The starting design was a 67-residue helical minibinder set against an RNase H type-1 domain-containing protein. All structures here were modelled, and every ranking reflects predicted binding rather than a measurement.

Target sequence: MRAYTDGSNIKDEAYSFACVIVDEETDTVIHTMSVKYEDEHKALRNVAGEVKGAIYALSYALSNNYPAIEIRHDYTGVYHWAVKEWRAKQPLPIMYQQIYAGVSDKLEVTFTKVKAHTGDKYNEMADQLAKEALGLKK

Starting binder: NKESLVKILRSVLKQFERKTSKKNKKYRKEIKKEMKKFKKQPYNEEELFKAFFEILDLILEWAYENQ

Predicted complex (target, then binder):
Amino acid sequence: MRAYTDGSNIKDEAYSFACVIVDEETDTVIHTMSVKYEDEHKALRNVAGEVKGAIYALSYALSNNYPAIEIRHDYTGVYHWAVKEWRAKQPLPIMYQQIYAGVSDKLEVTFTKVKAHTGDKYNEMADQLAKEALGLKK
Amino acid sequence: NKESLVKILRSVLKQFERKTSKKNKKYRKEIKKEMKKFKKQPYNEEELFKAFFEILDLILEWAYENQ
């Protein structure tokens, strides 16, 4: 299973996450999710969507009994917090680290950083969904 | 399955109970009420993850209120 996660935001107003779940054997989209938040927590607002997208991907894979997931993301904190290379000082990263630790004994997790605008159709789909959740772009 | 999500919620709640002041017992009571409802209520997949994230967001709200 492969997940493409992305987030978007409108400064001082809102943020979102999107997740595109792909069956890598068939190269088909099997699930999509996007959520808008009206942000009351100023810390990490610009990256909150990316972290929540990763939480969604991990929870989806575990809940659906997948043995492994590759998370494709464009924010390096998704990897660095998960592997404890960055110390979590805010509630959202702390929650993320706890969730990752709790799933890692049943779920093989790999992280792949993707560069924005390199033509990956699923990364572009996740980006579009995150923006549409905020009312940006048609 | 739901049992995996319930385990995640319990683990996260336990993490924040250790770090959070007792001032906001209202949040703790509401979170536990919602977790009990989450365990019992039948959901389709979309509803399940929406409810799961609503509880995570309640825990986050509680944690940020106690910084």
């Amino acid at each position: 299973m492969r997940a493409y996660t992305d987030g978007s935001n409108i400064k001082d107003e809102a943020y979102s996450f999107a997740c595109v779940i792909v069956d890598e054997e068939t190269d088909t989209v099997i699930h999509t999710m996007s959520v808008k938040y009206e942000d009351e927590h100023k810390a990490l607002r610009n990256v909150a969507g990316e972290v929540k997208g990763a939480i969604y991907a991990l929870s989806y894979a575990l809940s659906n009994n997948y043995p492994a997931i590759e998370i494709r993301h464009d924010y390096t904190g998704v990897y660095h917090w998960a592997v404890k290379e960055w110390r979590a000082k805010q509630p959202l990263p702390i929650m993320y680290q706890q969730i990752y630790a709790g799933v890692s004994d049943k779920l093989e997790v790999t992280f792949t950083k993707v560069k924005a605008h390199t033509g990956d159709k699923y990364n572009e789909m996740a980006d579009q969904l995150a923006k549409e959740a905020l009312g940006l772009k048609k | 399955n739901k049992e995996s999500l319930v385990k995640i919620l319990r683990s996260v709640l336990k993490q924040f109970e250790r770090k959070t002041s007792k001032k906001n017992k209202k949040y703790r009571k509401e979170i536990k009420k919602e977790m009990k409802k989450f365990k019992k209520q039948p959901y389709n997949e979309e509803e399940l993850f929406k409810a799961f994230f609503e509880i995570l967001d309640l825990i986050l709200e509680w944690a940020y209120e106690n910084q």

The binder lay on the target with its first and third helices. Its Leu5, Ile8, Val12, Phe16, Leu56, Ile59 and Leu60 covered a largely nonpolar surface that included target Leu62, Pro91, Met95 and Ile99, while its Phe49 and Phe53 met target Tyr56. Binder Asp57 formed a salt bridge with target Lys52 and a hydrogen bond with target Tyr37. Each step below mutated the parent, the best design up to that point; residues belong to the binder unless marked as the target's.

## Step 1: Glu45 and Tyr64

Glu45Ala/Tyr64His ranked lower than the starting design. Both positions lie in the third helix. Alanine gave up the glutamate's hydrogen bond to target Asn64, and histidine rested on target Glu40 where tyrosine had covered target His41 and Pro91. Asp57 also lost target Tyr37. Either mutation could have been responsible.

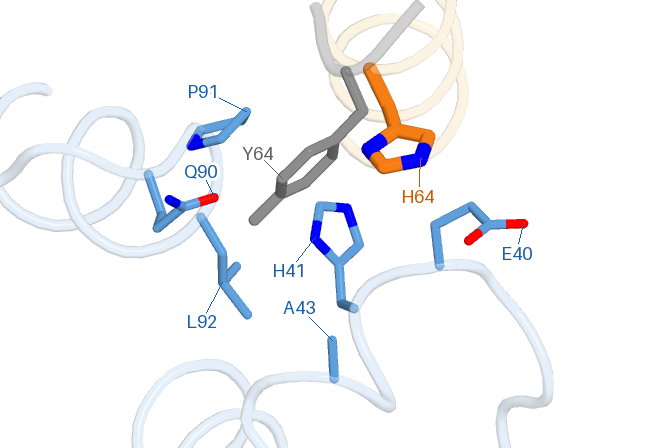
Tyr64His near target Glu40, His41 and Pro91, with the old side chain gray, the new one orange and target residues blue. Dashes in these pictures mark polar contacts in a single prediction; a bond that most other predictions lack is treated as absent in the text.

## Step 2: Ser4

Ser4Asp left the ranking about the same. In the first helix, aspartate kept serine's contact with target Leu62 and added a salt bridge to target Lys106, while Asn1 lost a hydrogen bond to target Ser63. Exposed ion pairs compete with water, which may explain the lack of gain. The parent was retained.

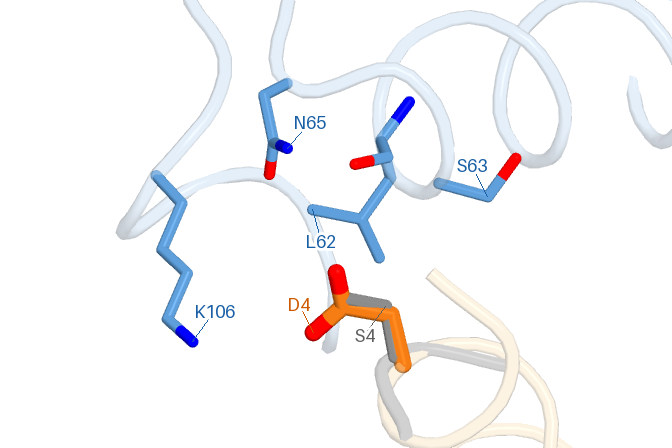
Ser4Asp beside target Leu62 and Lys106.

## Step 3: Lys7

With Lys7Gln, the design ranked level with the parent and was not adopted. This first-helix lysine had stood near the like charge of target Lys106. Glutamine removed the pairing but found no lasting partner, suggesting that the repulsion had cost little.

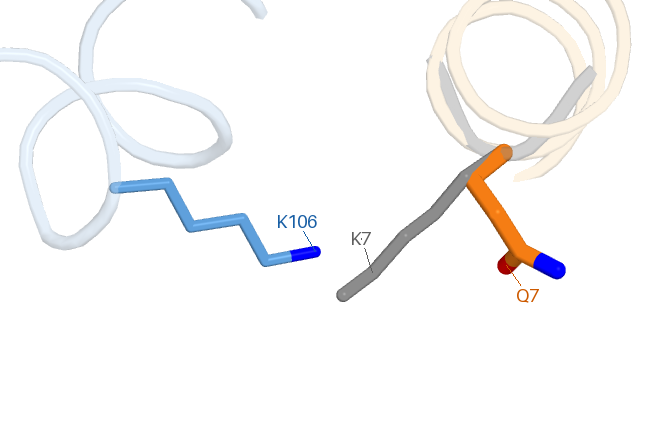
Lys7Gln near target Lys106.

## Step 4: Tyr64

Tyr64Lys ranked lower. Lysine left target His41 and Pro91 for target Glu40, and Asp57 again parted from target Tyr37. A flexible, charged chain was apparently a poor substitute for a flat ring against proline, even with an acidic residue nearby.

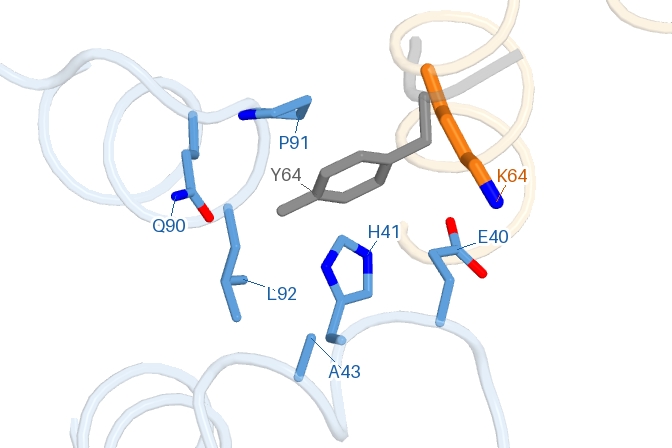
Tyr64Lys among target Glu40, His41 and Pro91.

## Step 5: Glu46

Glu46Arg ranked higher and became the parent. The third-helix glutamate had only grazed target Met33. Arginine lay against that methionine and hydrogen-bonded to the backbone of target Thr32. Its length and its hydrogen-bond donors probably let it engage a target strand that glutamate had left almost unused.

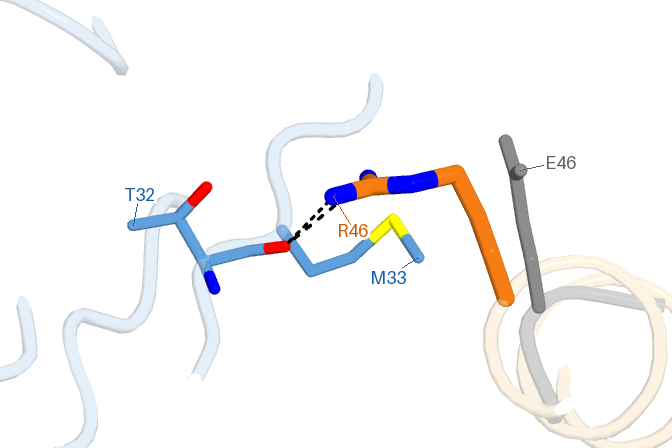
Glu46Arg beside target Thr32 and Met33.

## Step 6: Phe53

Phe53Trp fell below the new parent. Midway along the third helix, phenylalanine had contacted target Phe17, Lys52, Ile55 and Tyr56. Tryptophan kept all but the lysine and added a hydrogen bond to target Tyr37, but Arg46 lost target Met33 and Leu5 lost target Ser59. The larger ring may have disturbed the seating of the helices.

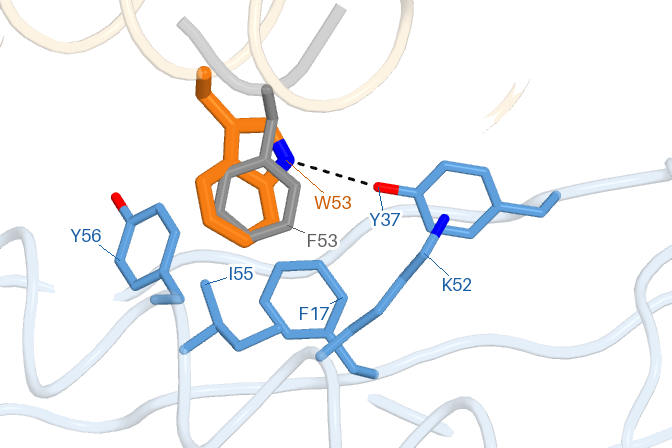
Phe53Trp among target Phe17, Tyr37, Ile55 and Tyr56.

## Step 7: Pro42 and Phe49

Pro42Lys/Phe49His ranked about even with the parent, which stayed. Loop position 42 had no persistent target contact in either form. In the third helix, histidine preserved phenylalanine's packing on target Tyr56 and Tyr60, dropped target Ser59 and hydrogen-bonded to target Ser63. A polar ring seemed acceptable among these hydroxyl-bearing neighbours.

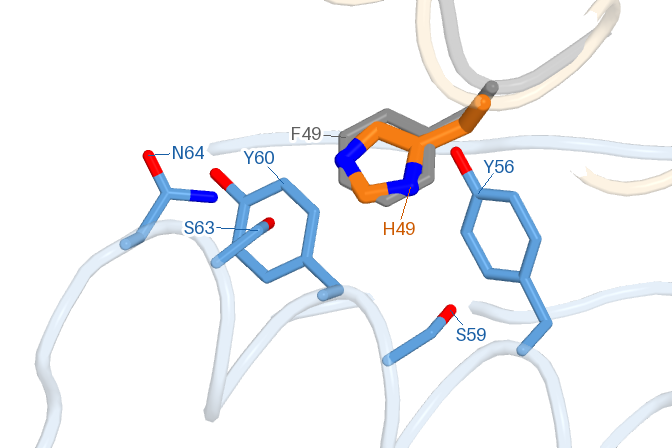
Phe49His near target Tyr56, Ser59, Tyr60 and Ser63.

## Step 8: Tyr64

Tyr64Phe ranked lower. In this parent, tyrosine touched target Lys42 and Pro91; phenylalanine kept the proline but exchanged the lysine for target Glu40. Gln67 lost its hydrogen bond to target Gln90, and Asp57 and Glu65 approached target acids. Aromatic character alone evidently fell short, although no hydrogen bond from the tyrosine's hydroxyl explained the difference.

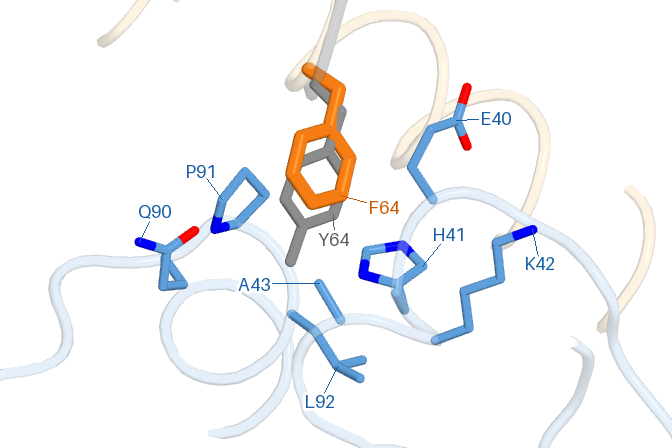
Tyr64Phe among target Glu40, Lys42 and Pro91.

## Step 9: Leu60 and Ala63

Leu60Ile/Ala63Leu ranked far lower. Late in the third helix, isoleucine held on to target Leu92 and Met95 but traded target Pro91 for target His41. Leucine met target Pro91 as alanine had. On the first helix, Ser11, Gln15 and Phe16 each lost a contact. Altered branching at 60, added bulk at 63, or both may have upset a close fit.

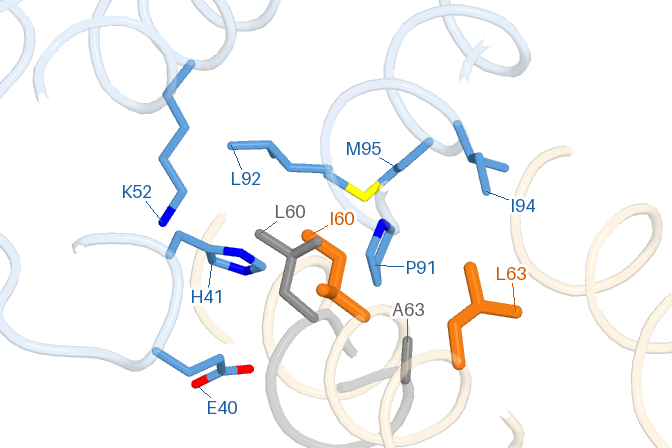
Leu60Ile/Ala63Leu around target His41, Pro91, Leu92 and Met95.

## Step 10: Val12 and Phe49

Val12Gly/Phe49His dropped far below the parent. Valine had packed from the first helix against target Met95 and Ile99, whereas glycine scarcely reached the methionine, and nearby Ile8 lost target Ser59 and Leu62. His49 hydrogen-bonded to target Ser59 and Ser63. Its tolerance in step 7 made glycine, which removes nonpolar surface and destabilizes helices, the likelier cause, though neither mutation was tested alone.

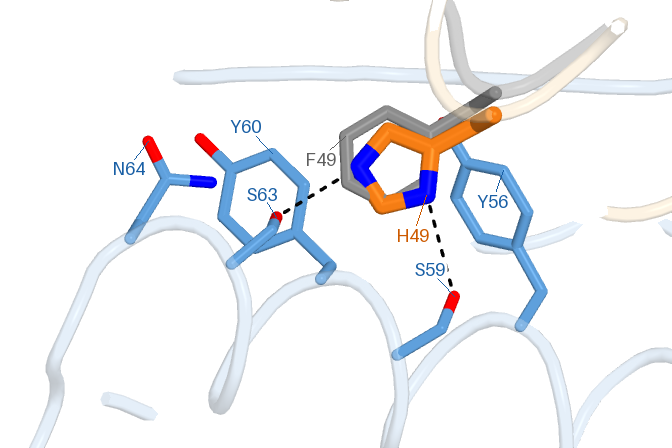
Phe49His beside target Tyr56, Ser59, Tyr60 and Ser63.

## Step 11: Phe16 and Tyr64

Phe16Trp/Tyr64Glu ranked lower. First-helix tryptophan retained phenylalanine's contacts with target Pro91 and Ile94 but not target Met95. Glutamate kept target Pro91, left target Lys42 and hydrogen-bonded to target His41, while Gln67 lost its bond to target Gln90. The new polar contact apparently did not offset the losses, which could not be assigned to one mutation.

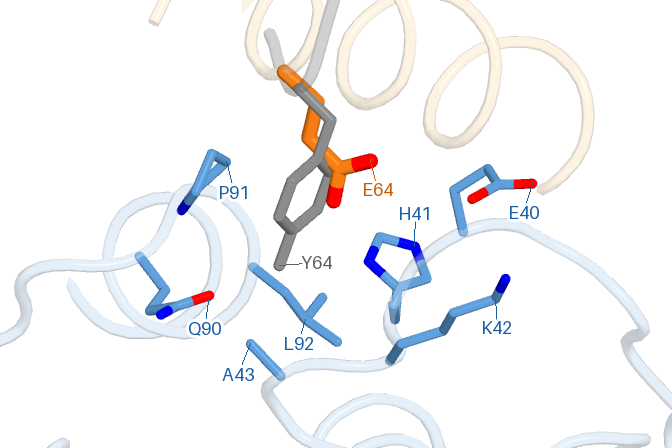
Tyr64Glu near target His41, Lys42 and Pro91.

## Step 12: Leu56

Leu56Phe also ranked below the parent. From the middle of the third helix, the ring added target Ile55 and Leu92 to leucine's partners, target Met95 and Ile99. Yet Gln15 lost target Gln98, Phe16 lost target Pro91 and Tyr64 lost target Lys42. Extra bulk at the centre may have loosened the surrounding interface.

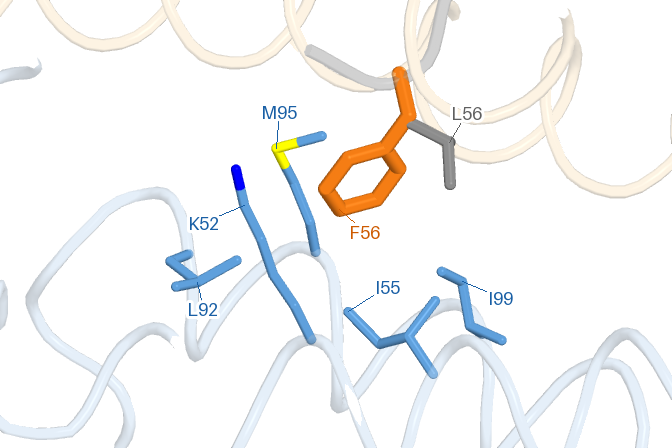
Leu56Phe among target Ile55, Leu92, Met95 and Ile99.

## Step 13: Lys19 and Thr20

Lys19Arg/Thr20Val made no clear difference to the ranking and was set aside. At the end of the first helix, arginine rested on target Ile94, which lysine had only brushed. Loop position 20 stayed clear of the target. Tyr64 exchanged target Lys42 for a hydrogen bond to the backbone of target Leu92, with no evident net benefit.

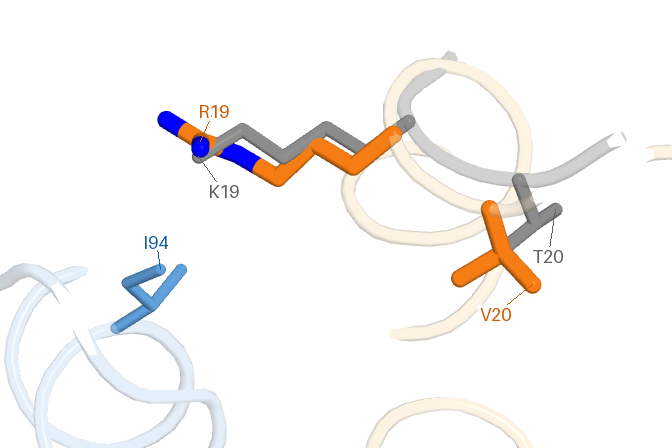
Lys19Arg/Thr20Val near target Ile94.

## Step 14: Phe53

Phe53Val ranked about the same, so the parent remained. Valine reached only target Tyr56, giving up target Phe17, Lys52 and Ile55. That so much packing could go without a clear penalty suggested that this site did not need an aromatic ring.

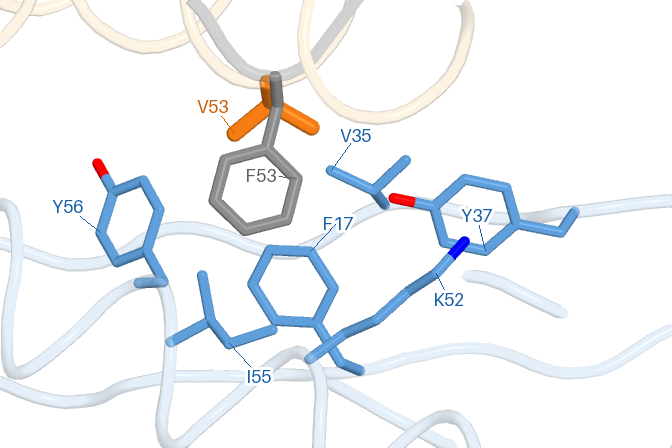
Phe53Val near target Phe17, Lys52, Ile55 and Tyr56.

## Step 15: Ala63 and Tyr64

Ala63Ile/Tyr64Asn ranked far lower. Isoleucine still touched target Pro91, but asparagine abandoned it and target Lys42 to hydrogen-bond with target Glu40. Asp57 lost its bond to target Tyr37. As in step 9, Gln15 lost target Ile94 and Phe16 lost target Pro91, hinting that a large residue at 63 crowded this corner, although the tyrosine's removal probably contributed too.

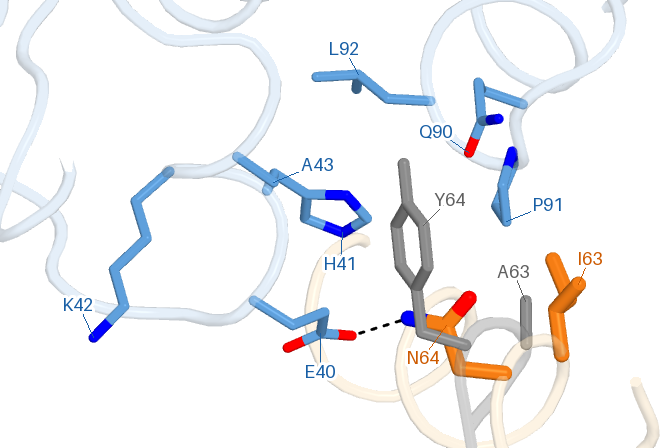
Ala63Ile/Tyr64Asn near target Glu40, Lys42 and Pro91.

## Step 16: Asn1 and Phe53

Asn1Gly/Phe53Met ranked higher and replaced the parent. At the amino terminus, glycine preserved the hydrogen bonds to target Ser63, which needed only the binder's backbone. Methionine kept target Phe17 and Tyr56 but released target Lys52 and Ile55, and Phe49 and Gln67 each lost a contact. The contacts did not explain the gain. A flexible side chain may have fitted more easily at 53, but neither mutation was isolated.

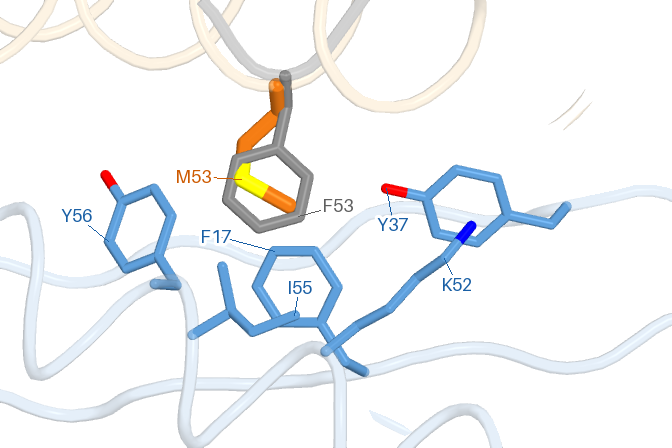
Phe53Met among target Phe17, Lys52, Ile55 and Tyr56.

## Step 17: Ile59

Ile59Leu ranked alongside the parent and was not kept. Leucine lost this third-helix position's contact with target Met95, while Gln67 regained its hydrogen bond to target Gln90. Either the changes balanced or neither mattered much.

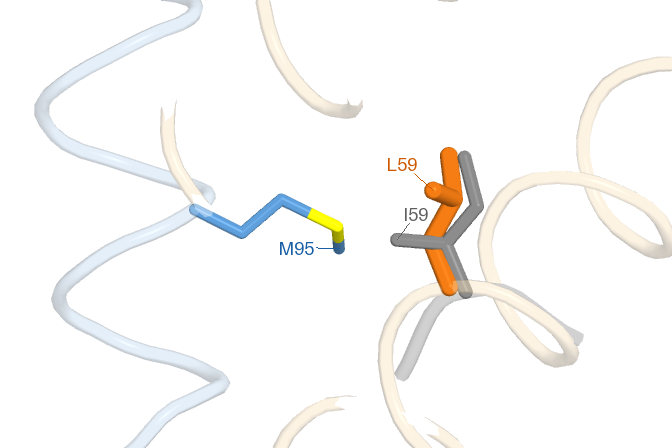
Ile59Leu beside target Met95.

## The resulting design

The best design came from step 16 and carried Asn1Gly/Glu46Arg/Phe53Met. It ranked higher than the start, and its interface was predicted with confidence.

Final binder: GKESLVKILRSVLKQFERKTSKKNKKYRKEIKKEMKKFKKQPYNERELFKAFMEILDLILEWAYENQ

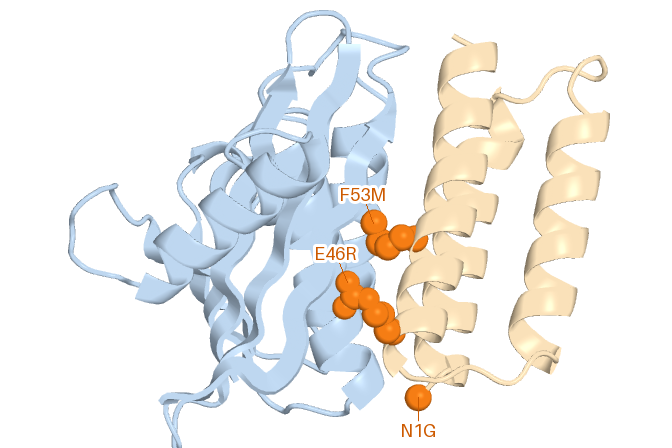
The final complex, with the target pale blue, the binder pale orange and side chains that differ from the start as orange spheres.

## What the target asks of a binder

The predictions favored a closely fitted nonpolar core over target Pro91, Met95 and Ile99, supplied by Val12, Phe16, Leu56, Leu60 and a small Ala63. Phenylalanine at 56 ranked lower, as did pairs that included glycine at 12, tryptophan at 16 or a bulky residue at 63. Tyrosine was preferred at 64: every variant replacing it ranked lower, including the single changes to lysine and phenylalanine.

Beside the core, the models favored arginine at 46, reaching target Met33 and the backbone of target Thr32. Position 53 suited a nonpolar side chain smaller than tryptophan, with methionine, accompanied by Gly1, in the best design. A ring at 49 covered target Tyr56 and Tyr60, and Asp57 kept its polar links to target Tyr37 and Lys52, though it was never mutated. Adjusting charge near target Lys106 brought no predicted benefit, and added bulk was best avoided wherever it gained local contacts at the expense of neighbouring ones.